Q: Which surface of this target, a cupredoxin domain-containing protein from Hoeflea, does the antibody Fv cover?

Target sequence: MSSITRRQFGGVLAAGCAGLLLGAREGRAATTHQIEIKSFHFKPERLVIKAGDTVEWVNHDIAPHTATADDKSWDTKTLRKNKSGSITFADAGTQTYYCKFHRKMVGEIIIE

Starting Fv: VH: QVQLVESGGGVVQPGRSLRLSCAASGFTFSDYSMHWVRQAPGKGLEWVAIIRSDDGKKYYADSVKGRFTISRDNSKNTLHLQMNSLRAEDTAIYYCARDAKLSGPGYSTNIMDVWGQGTTVTVSS VL: QSVLTQPPSVSEAPRQRVTISCSGSSSDMDDLVINWYQQFPGKAPKLLIYYDTVRASGVSDRFSGSKSGTSASLAISGLQSEDEAYYYCAAWDHDIDAAVFGGGTKLTVL

Here is the predicted structure of the unmutated complex.
């Protein structure tokens, strides 16, 4: 059983409207990306992912942290030392977030 | 030696005002967020207010909003609490407390690592 | 929002172990970060534990903090008469931008 994720073509079309070009099937496996939380920073601070991908934050600090959306639409909740939390991003767009314990700790997820 | 010393407590009638002060020494006062916490006779601790060091924002317990104002004078290393429209339920020992500065970029932690010995406010007729 | 509930008192014999519980009134207890303070009669509070489990500088390793599900605990092992005091849990509630203290627990060493 294969699943097909709609994907924009990479800008190359073979000449004309040959029927063989219509046979392309592509299901992209979702990817999990890591953001490390260390020394009161999200690393990387900016991350580009594809719609449907998951981001996992792993806290390496003794201090507790969260990744909390600026609009509050998602929140990992409190991540204690060596704990992790994940969010899956279904829709394209830009998601800005912060740590609710450390308000100047900010990050950005760009979903393409 | 890190030290906090409160002053300005006393006996006042309901509806009157008092201004508390807290003198800080032994640390760079301007780098630390500061709290007031009170304790009514025979009761537990009740948080009153914070003033943050990084942006100067102030937050208050609901029980004192609109009546109390926290402020600081970094040039004199002093924290203040202006208490207006005092009520009997404001009777307490008032402590100032330093917000801990842990191994990070100087965020407010909401952890109170240094406390003064308190000053007593009594509101009675 | 958050109410931190502690037993009013606990007691135990010398050299034994005691635990003091701190429980929240909501499902968000796991999201709260708990600190513990010790207060002797007539004295200012003193920080014991922060970030649920980290001992403050100079605090004996007889004191330990833990967090599980809907509650936090302060444990004191090898009880000594000098441990008789009030113990308070505390947290910052980000929904209301305020600190919350538990009601306090008086520890008696029998």

A: A patch of loops, where nonpolar F40, I62, A63, P64 and F101 lie alongside basic K77, R80, K100, R103 and K104. All structures and binding effects here come from computation, not measurement. H: and L: mark the binder's heavy and light chains, each numbered sequentially, and unprefixed residues belong to the target. Each trial is compared with the parent, the best design so far.

Q: I'm thinking about L:D30->E/L:Y51->L. Worth it?

A: Probably not; binding is predicted to fall. In CDR-L1, L:E30 keeps the backbone hydrogen bond to R80. In CDR-L2, the tyrosine lies across I62, A63 and P64, while the smaller leucine reaches only P64. That lost coverage may matter, though the pair is judged together.

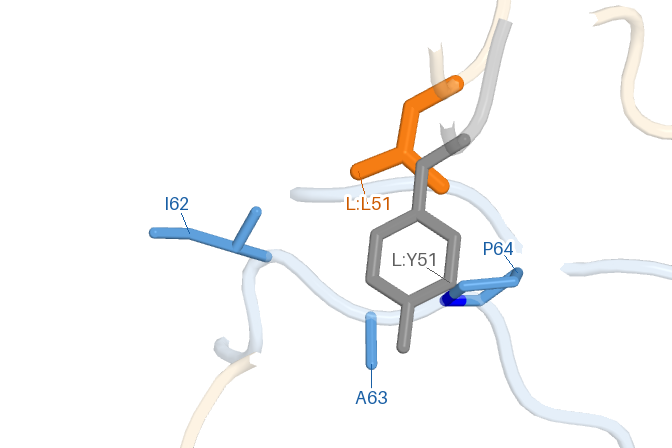
L:Y51->L beside I62, A63 and P64, with the old side chain gray, the new one orange and target residues blue. Dashes in these pictures mark polar contacts in a single prediction; the text goes by what most predictions agree on, which may be fewer bonds.

Q: Does H:Y107->W/L:V33->S leave binding intact?

A: No, it is predicted to impair binding. H:Y107 in CDR-H3 touches F40, H102 and K104 and hydrogen-bonds to the M105 backbone. Tryptophan picks up R103 but loses F40 and that bond. In CDR-L1, serine keeps valine's contact with F101 but loses P64. The pose shifts, suggesting a poorer fit on this nonpolar surface.

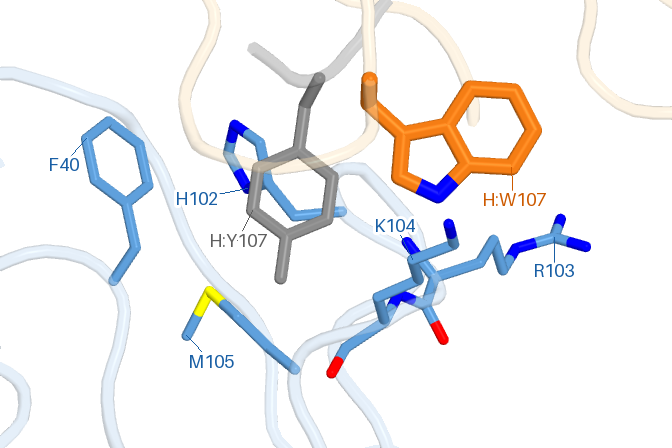
H:Y107->W with F40, H102, R103, K104 and M105.

Q: Is binding better after H:S103->Y/H:P105->M, or not?

A: Not. It's predicted to be worse. Both CDR-H3 replacements rest against F40, which the serine only grazes and the proline already covers. Elsewhere, H:Y107 loses K104 and L:D31 loses K77, so the added bulk may unsettle other contacts.

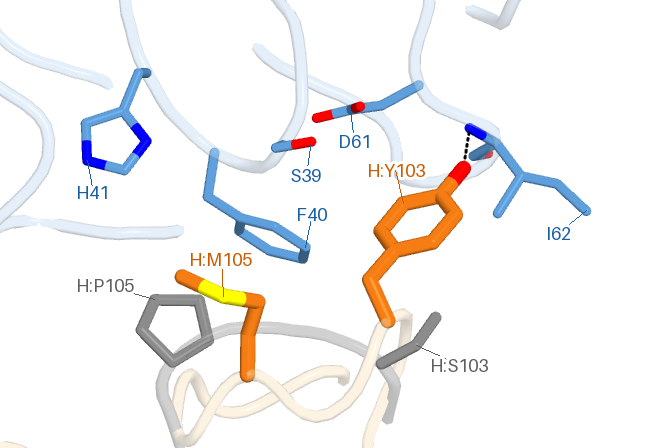
H:S103->Y/H:P105->M near S39, F40, H41, D61 and I62.

Q: How would you classify H:P105->I/L:D31->E/L:H94->Y: enhancing, neutral or detrimental?

A: Strongly detrimental, by prediction. L:D31 in CDR-L1 sits against K77, hydrogen-bonds with the side chain and backbone of T78, and forms a salt bridge with K100. Glutamate keeps only the salt bridge, perhaps because it is too long. H:I105 loses F40, and L:Y94 in CDR-L3 trades histidine's contacts with K100 for a hydrogen bond to the F101 backbone.

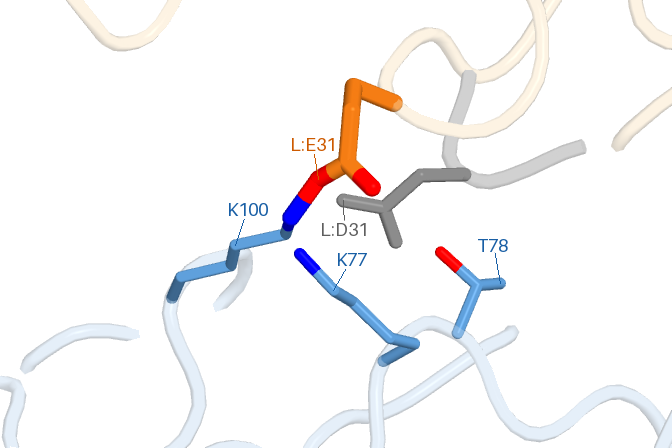
L:D31->E with K77, T78 and K100.

Q: Is the H:L102->Y/L:D30->E/L:H94->F variant a stronger binder?

A: Yes, it is predicted to be stronger, and it becomes the parent. L:F94 gives up histidine's hydrogen bond to the K100 backbone but still packs against K100 and F101, plausibly a good match for a nonpolar ring. L:E30 keeps the backbone bond to R80. In CDR-H3, H:Y102 brushes F40, where leucine has no lasting contact. H:S103 now meets F40 and H102, while H:P105 and H:Y107 leave F40. No single substitution can take the credit.

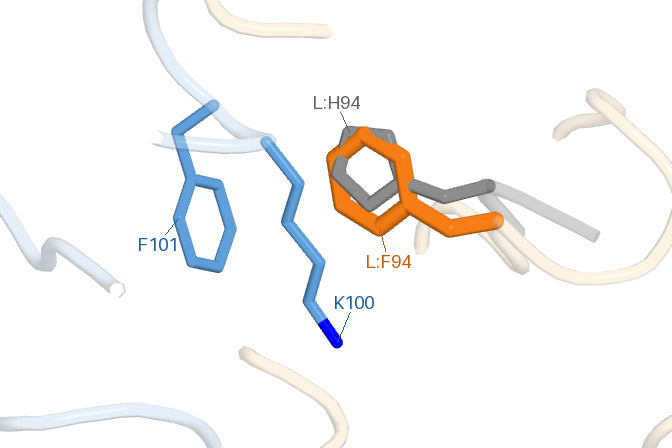
L:H94->F beside K100 and F101.

Q: Would L:D31->E/L:F94->L be worth making?

A: Probably not; binding is predicted to fall sharply. Glutamate retains K77 and a bond from its own backbone to T78, but loses the other T78 bonds and the K100 salt bridge. The right charge seems insufficient without the right length. L:L94 still touches K100 and F101, though without a flat ring.

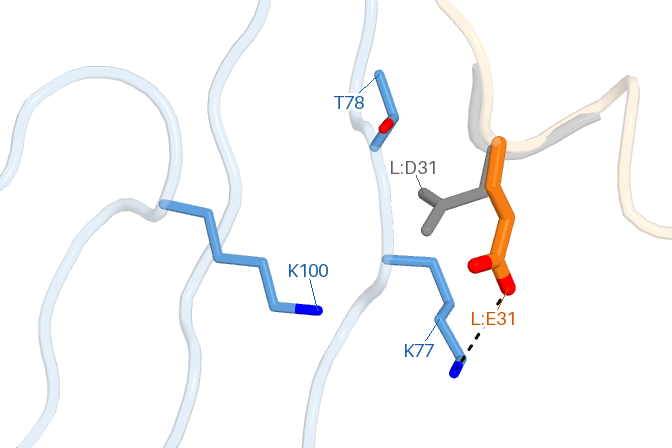
L:D31->E against K77, T78 and K100.

Q: Does binding survive H:Y59->L/L:D31->N/L:Y51->R?

A: No, it is predicted to suffer badly, and the pose is too uncertain for new contacts to be read. Chemically, asparagine removes the charge that pairs with K100, and arginine puts a charge where tyrosine covers I62, A63 and P64. Either might hurt. H:Y59 in CDR-H2 only skims R103 in the parent.

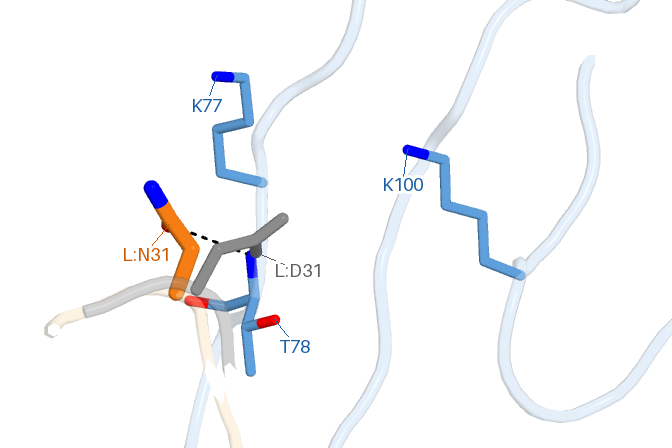
L:D31->N with K77, T78 and K100.

Q: Is binding any better after H:D54->Q/L:D31->S/L:V33->F?

A: No, it's predicted to be much worse. Serine gives up aspartate's contacts with K77, T78 and K100 and just brushes F101. L:F33 keeps P64 and F101 and also reaches T78, possibly crowding that spot, and the pose moves. In CDR-H2, H:Q54 loses a faint contact with K104.

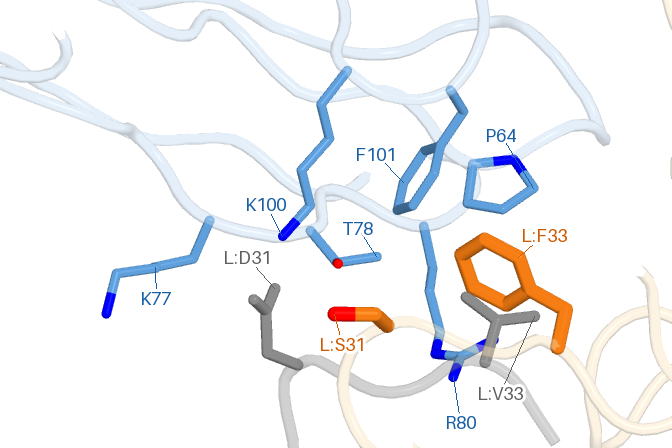
L:V33->F/L:D31->S among P64, K77, T78, R80, K100 and F101.

Q: Classify H:Y59->L/L:A99->L for affinity: enhancing, neutral or detrimental?

A: Enhancing, as modelled, so both substitutions carry forward. The CDR-H2 tyrosine's marginal contact with R103 disappears, and neither alanine nor leucine at L:99 in CDR-L3 holds a contact with the target. The contacts don't explain this gain.

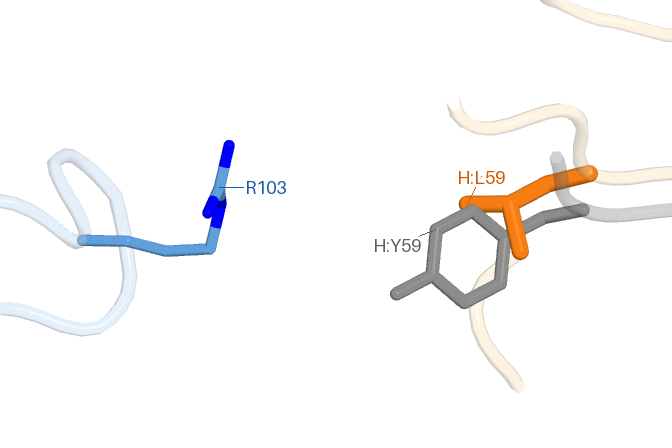
H:Y59->L near R103.

Q: Does H:P105->Y/H:N110->D make a stronger binder?

A: No, a weaker one is predicted. Where the parent's proline stays clear of the target, H:Y105 packs against S39 and F40 and hydrogen-bonds to the S39 backbone. However, H:S103 loses F40 and its hydrogen bond to H102. Neither residue at H:110, also in CDR-H3, makes steady contact, so any cost of the new charge is probably indirect.

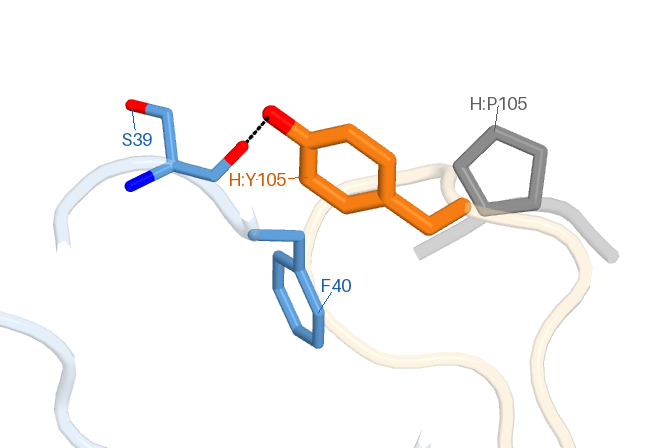
H:P105->Y beside S39 and F40.

Q: I'm considering H:Y107->K/L:E30->S. Worth it?

A: Probably not; a large loss of binding is predicted. H:K107 still touches H102 and K104, but loses tyrosine's hydrogen bond to the M105 backbone. It also brings positive charge toward R103 and K104, a likely penalty. L:S30 preserves the backbone bond to R80, although it removes an acid near a basic surface.

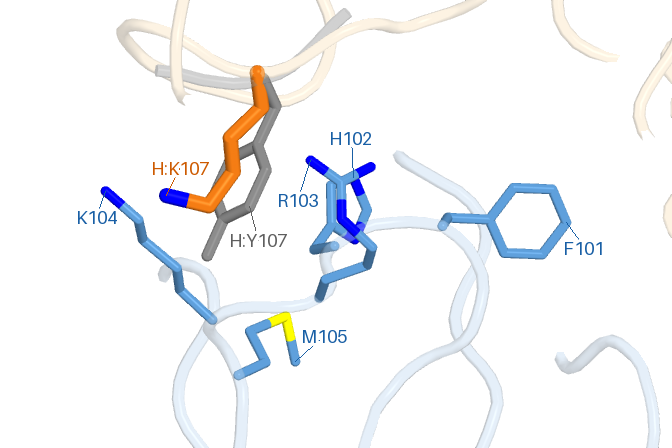
H:Y107->K with F101, H102, R103, K104 and M105.

Q: Does L:F94->H/L:L99->Y leave binding intact?

A: No, the prediction is impaired binding. Histidine restores the hydrogen bond to the K100 backbone and still packs against K100 and F101, while L:99 remains out of contact. In CDR-H3, H:Y102 gains contacts as H:S103 loses some. The result fits a preference for a less polar ring at L:94, without isolating it.

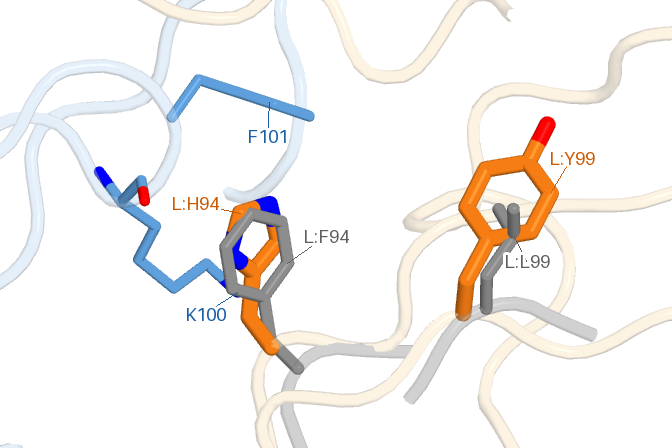
L:F94->H/L:L99->Y with K100 and F101.

Q: Is binding better after H:P105->Y/L:Y51->L, or not?

A: Better, yes, by prediction, and this becomes the parent. H:Y105 adds packing against S39 and F40. H:Y102 and H:Y107 also settle onto F40 as H:S103 leaves it, and H:R52 is no longer near the like-charged R103. L:L51 again reaches only P64, but H:Y102 covers A63, which may compensate. Each substitution appears earlier in a losing pair, so their value seems to depend on context.

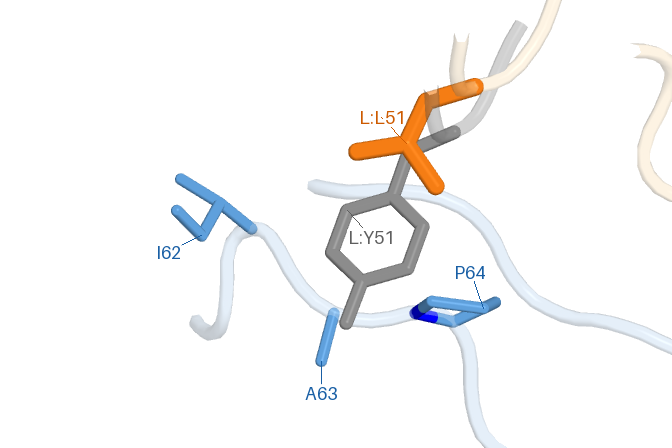
L:Y51->L next to I62, A63 and P64.

Q: Is L:D31->W/L:F94->L enhancing, neutral or detrimental?

A: Detrimental, with a large predicted loss. Bulky, uncharged tryptophan keeps K77 and the bond from its own backbone to T78, but loses the remaining T78 bonds and the salt bridge. L:D95 pairs with K100 instead, apparently without making up the difference. L:L94 contacts the same residues as phenylalanine.

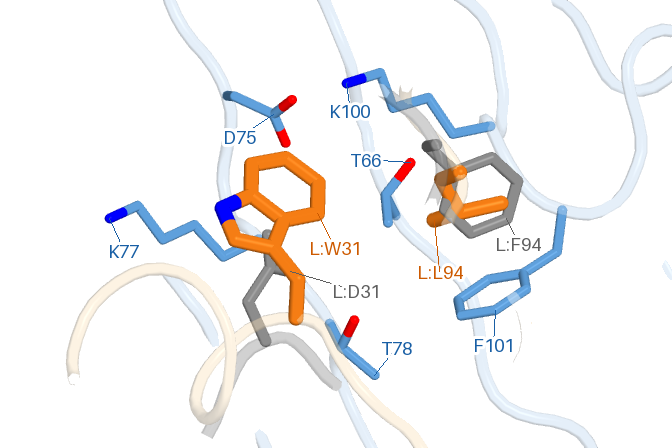
L:D31->W/L:F94->L among T66, D75, K77, T78, K100 and F101.

Q: Is the H:Y105->E/L:F94->Y variant a stronger binder?

A: No, it's predicted to be far weaker. H:E105 loses S39 and sets a charged side chain against nonpolar F40. L:Y94 keeps K100 and F101, but L:V33 loses F101. Either the missing heavy-chain ring or the added light-chain hydroxyl could be responsible.

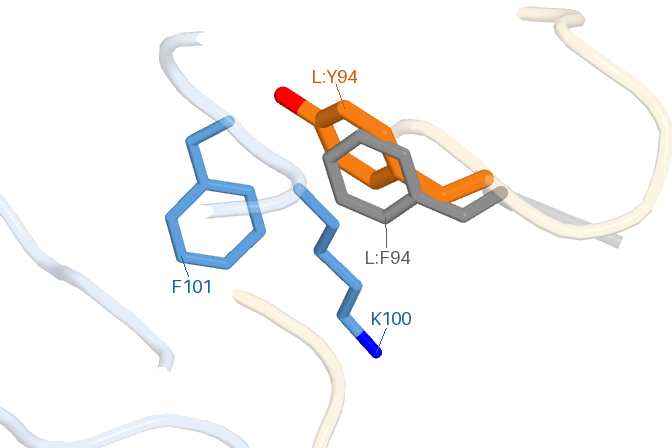
L:F94->Y beside K100 and F101.

Q: What about H:Y105->L/L:F94->L? Worth it?

A: Probably not; binding is predicted to drop steeply. H:L105 keeps F40 but loses S39. L:L94 keeps K100 and F101 and even adds a backbone hydrogen bond to R103. Both replacements are hydrophobic, which suggests that ring shape or size matters at one or both positions.

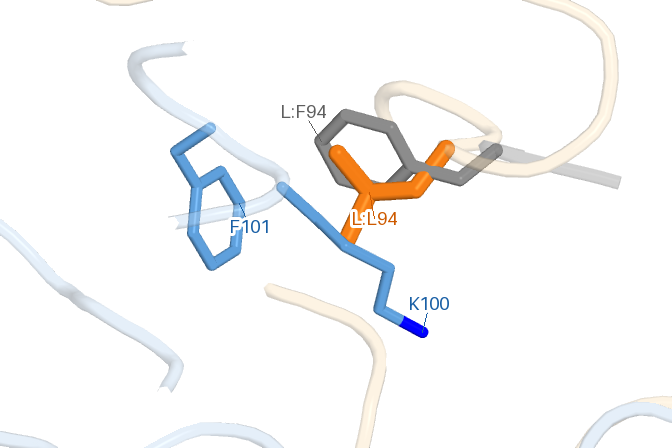
L:F94->L with K100 and F101.

Q: Does H:Y105->D/L:D52->N leave binding intact?

A: No, severe impairment is predicted. H:D105 loses S39 and offers F40 a short, charged side chain in place of a ring. In CDR-L2, L:D52 forms a salt bridge with R80, whereas neutral asparagine hardly reaches it. The pose shifts, and both losses probably contribute.

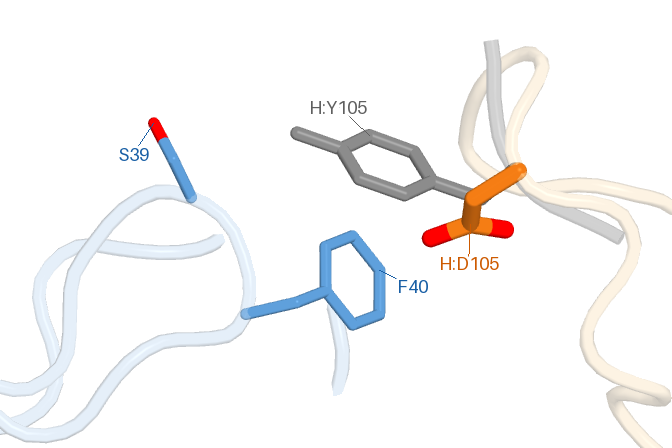
H:Y105->D near S39 and F40.

Q: Which design comes out best overall?

A: The one carrying H:Y59->L/H:L102->Y/H:P105->Y/L:D30->E/L:Y51->L/L:H94->F/L:A99->L. It is predicted to bind far better than the starting Fv, and its interface is modelled with confidence.

Final Fv: VH: QVQLVESGGGVVQPGRSLRLSCAASGFTFSDYSMHWVRQAPGKGLEWVAIIRSDDGKKLYADSVKGRFTISRDNSKNTLHLQMNSLRAEDTAIYYCARDAKYSGYGYSTNIMDVWGQGTTVTVSS VL: QSVLTQPPSVSEAPRQRVTISCSGSSSDMEDLVINWYQQFPGKAPKLLIYLDTVRASGVSDRFSGSKSGTSASLAISGLQSEDEAYYYCAAWDFDIDALVFGGGTKLTVL

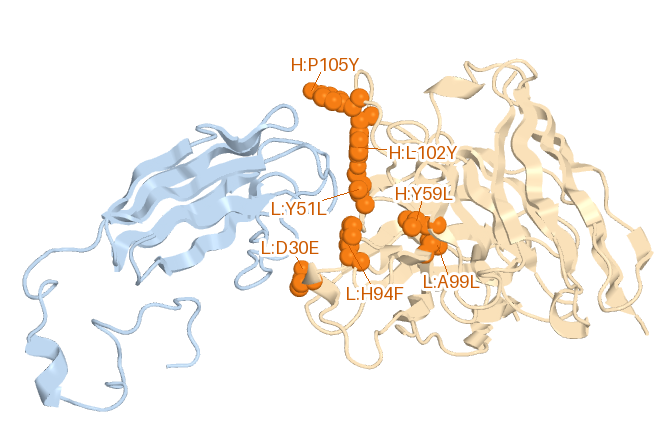
The whole final complex, with the target pale blue, the binder pale orange and side chains that differ from the start as orange spheres.

Q: What does this target want from a binder?

A: The predictions favor aromatic rings on its exposed nonpolar residues and well-placed acids at its basic ones. Because the substitutions come in groups, these preferences are inferences.

From the heavy chain, they favor tyrosines gathered around F40: H:Y102 also covers I62 and A63, H:Y105 reaches S39, and H:Y107 reaches H102. From the light chain, they favor phenylalanine at L:94 against K100 and F101, valine at L:33 against P64 and F101, and, alongside those heavy-chain tyrosines, leucine at L:51 on P64.

The clearest polar preference is for a short acid at L:31, hydrogen-bonded to T78 and paired with K100. Every variant replacing that aspartate, even with glutamate, is predicted to bind far worse. L:D52 supplies the salt bridge to R80, which the L:L32 backbone also engages.

The predictions argue against replacing L:D31, neutralizing L:D52, putting lysine at H:107 or an acid at H:105, and exchanging L:F94 for leucine or a more polar ring.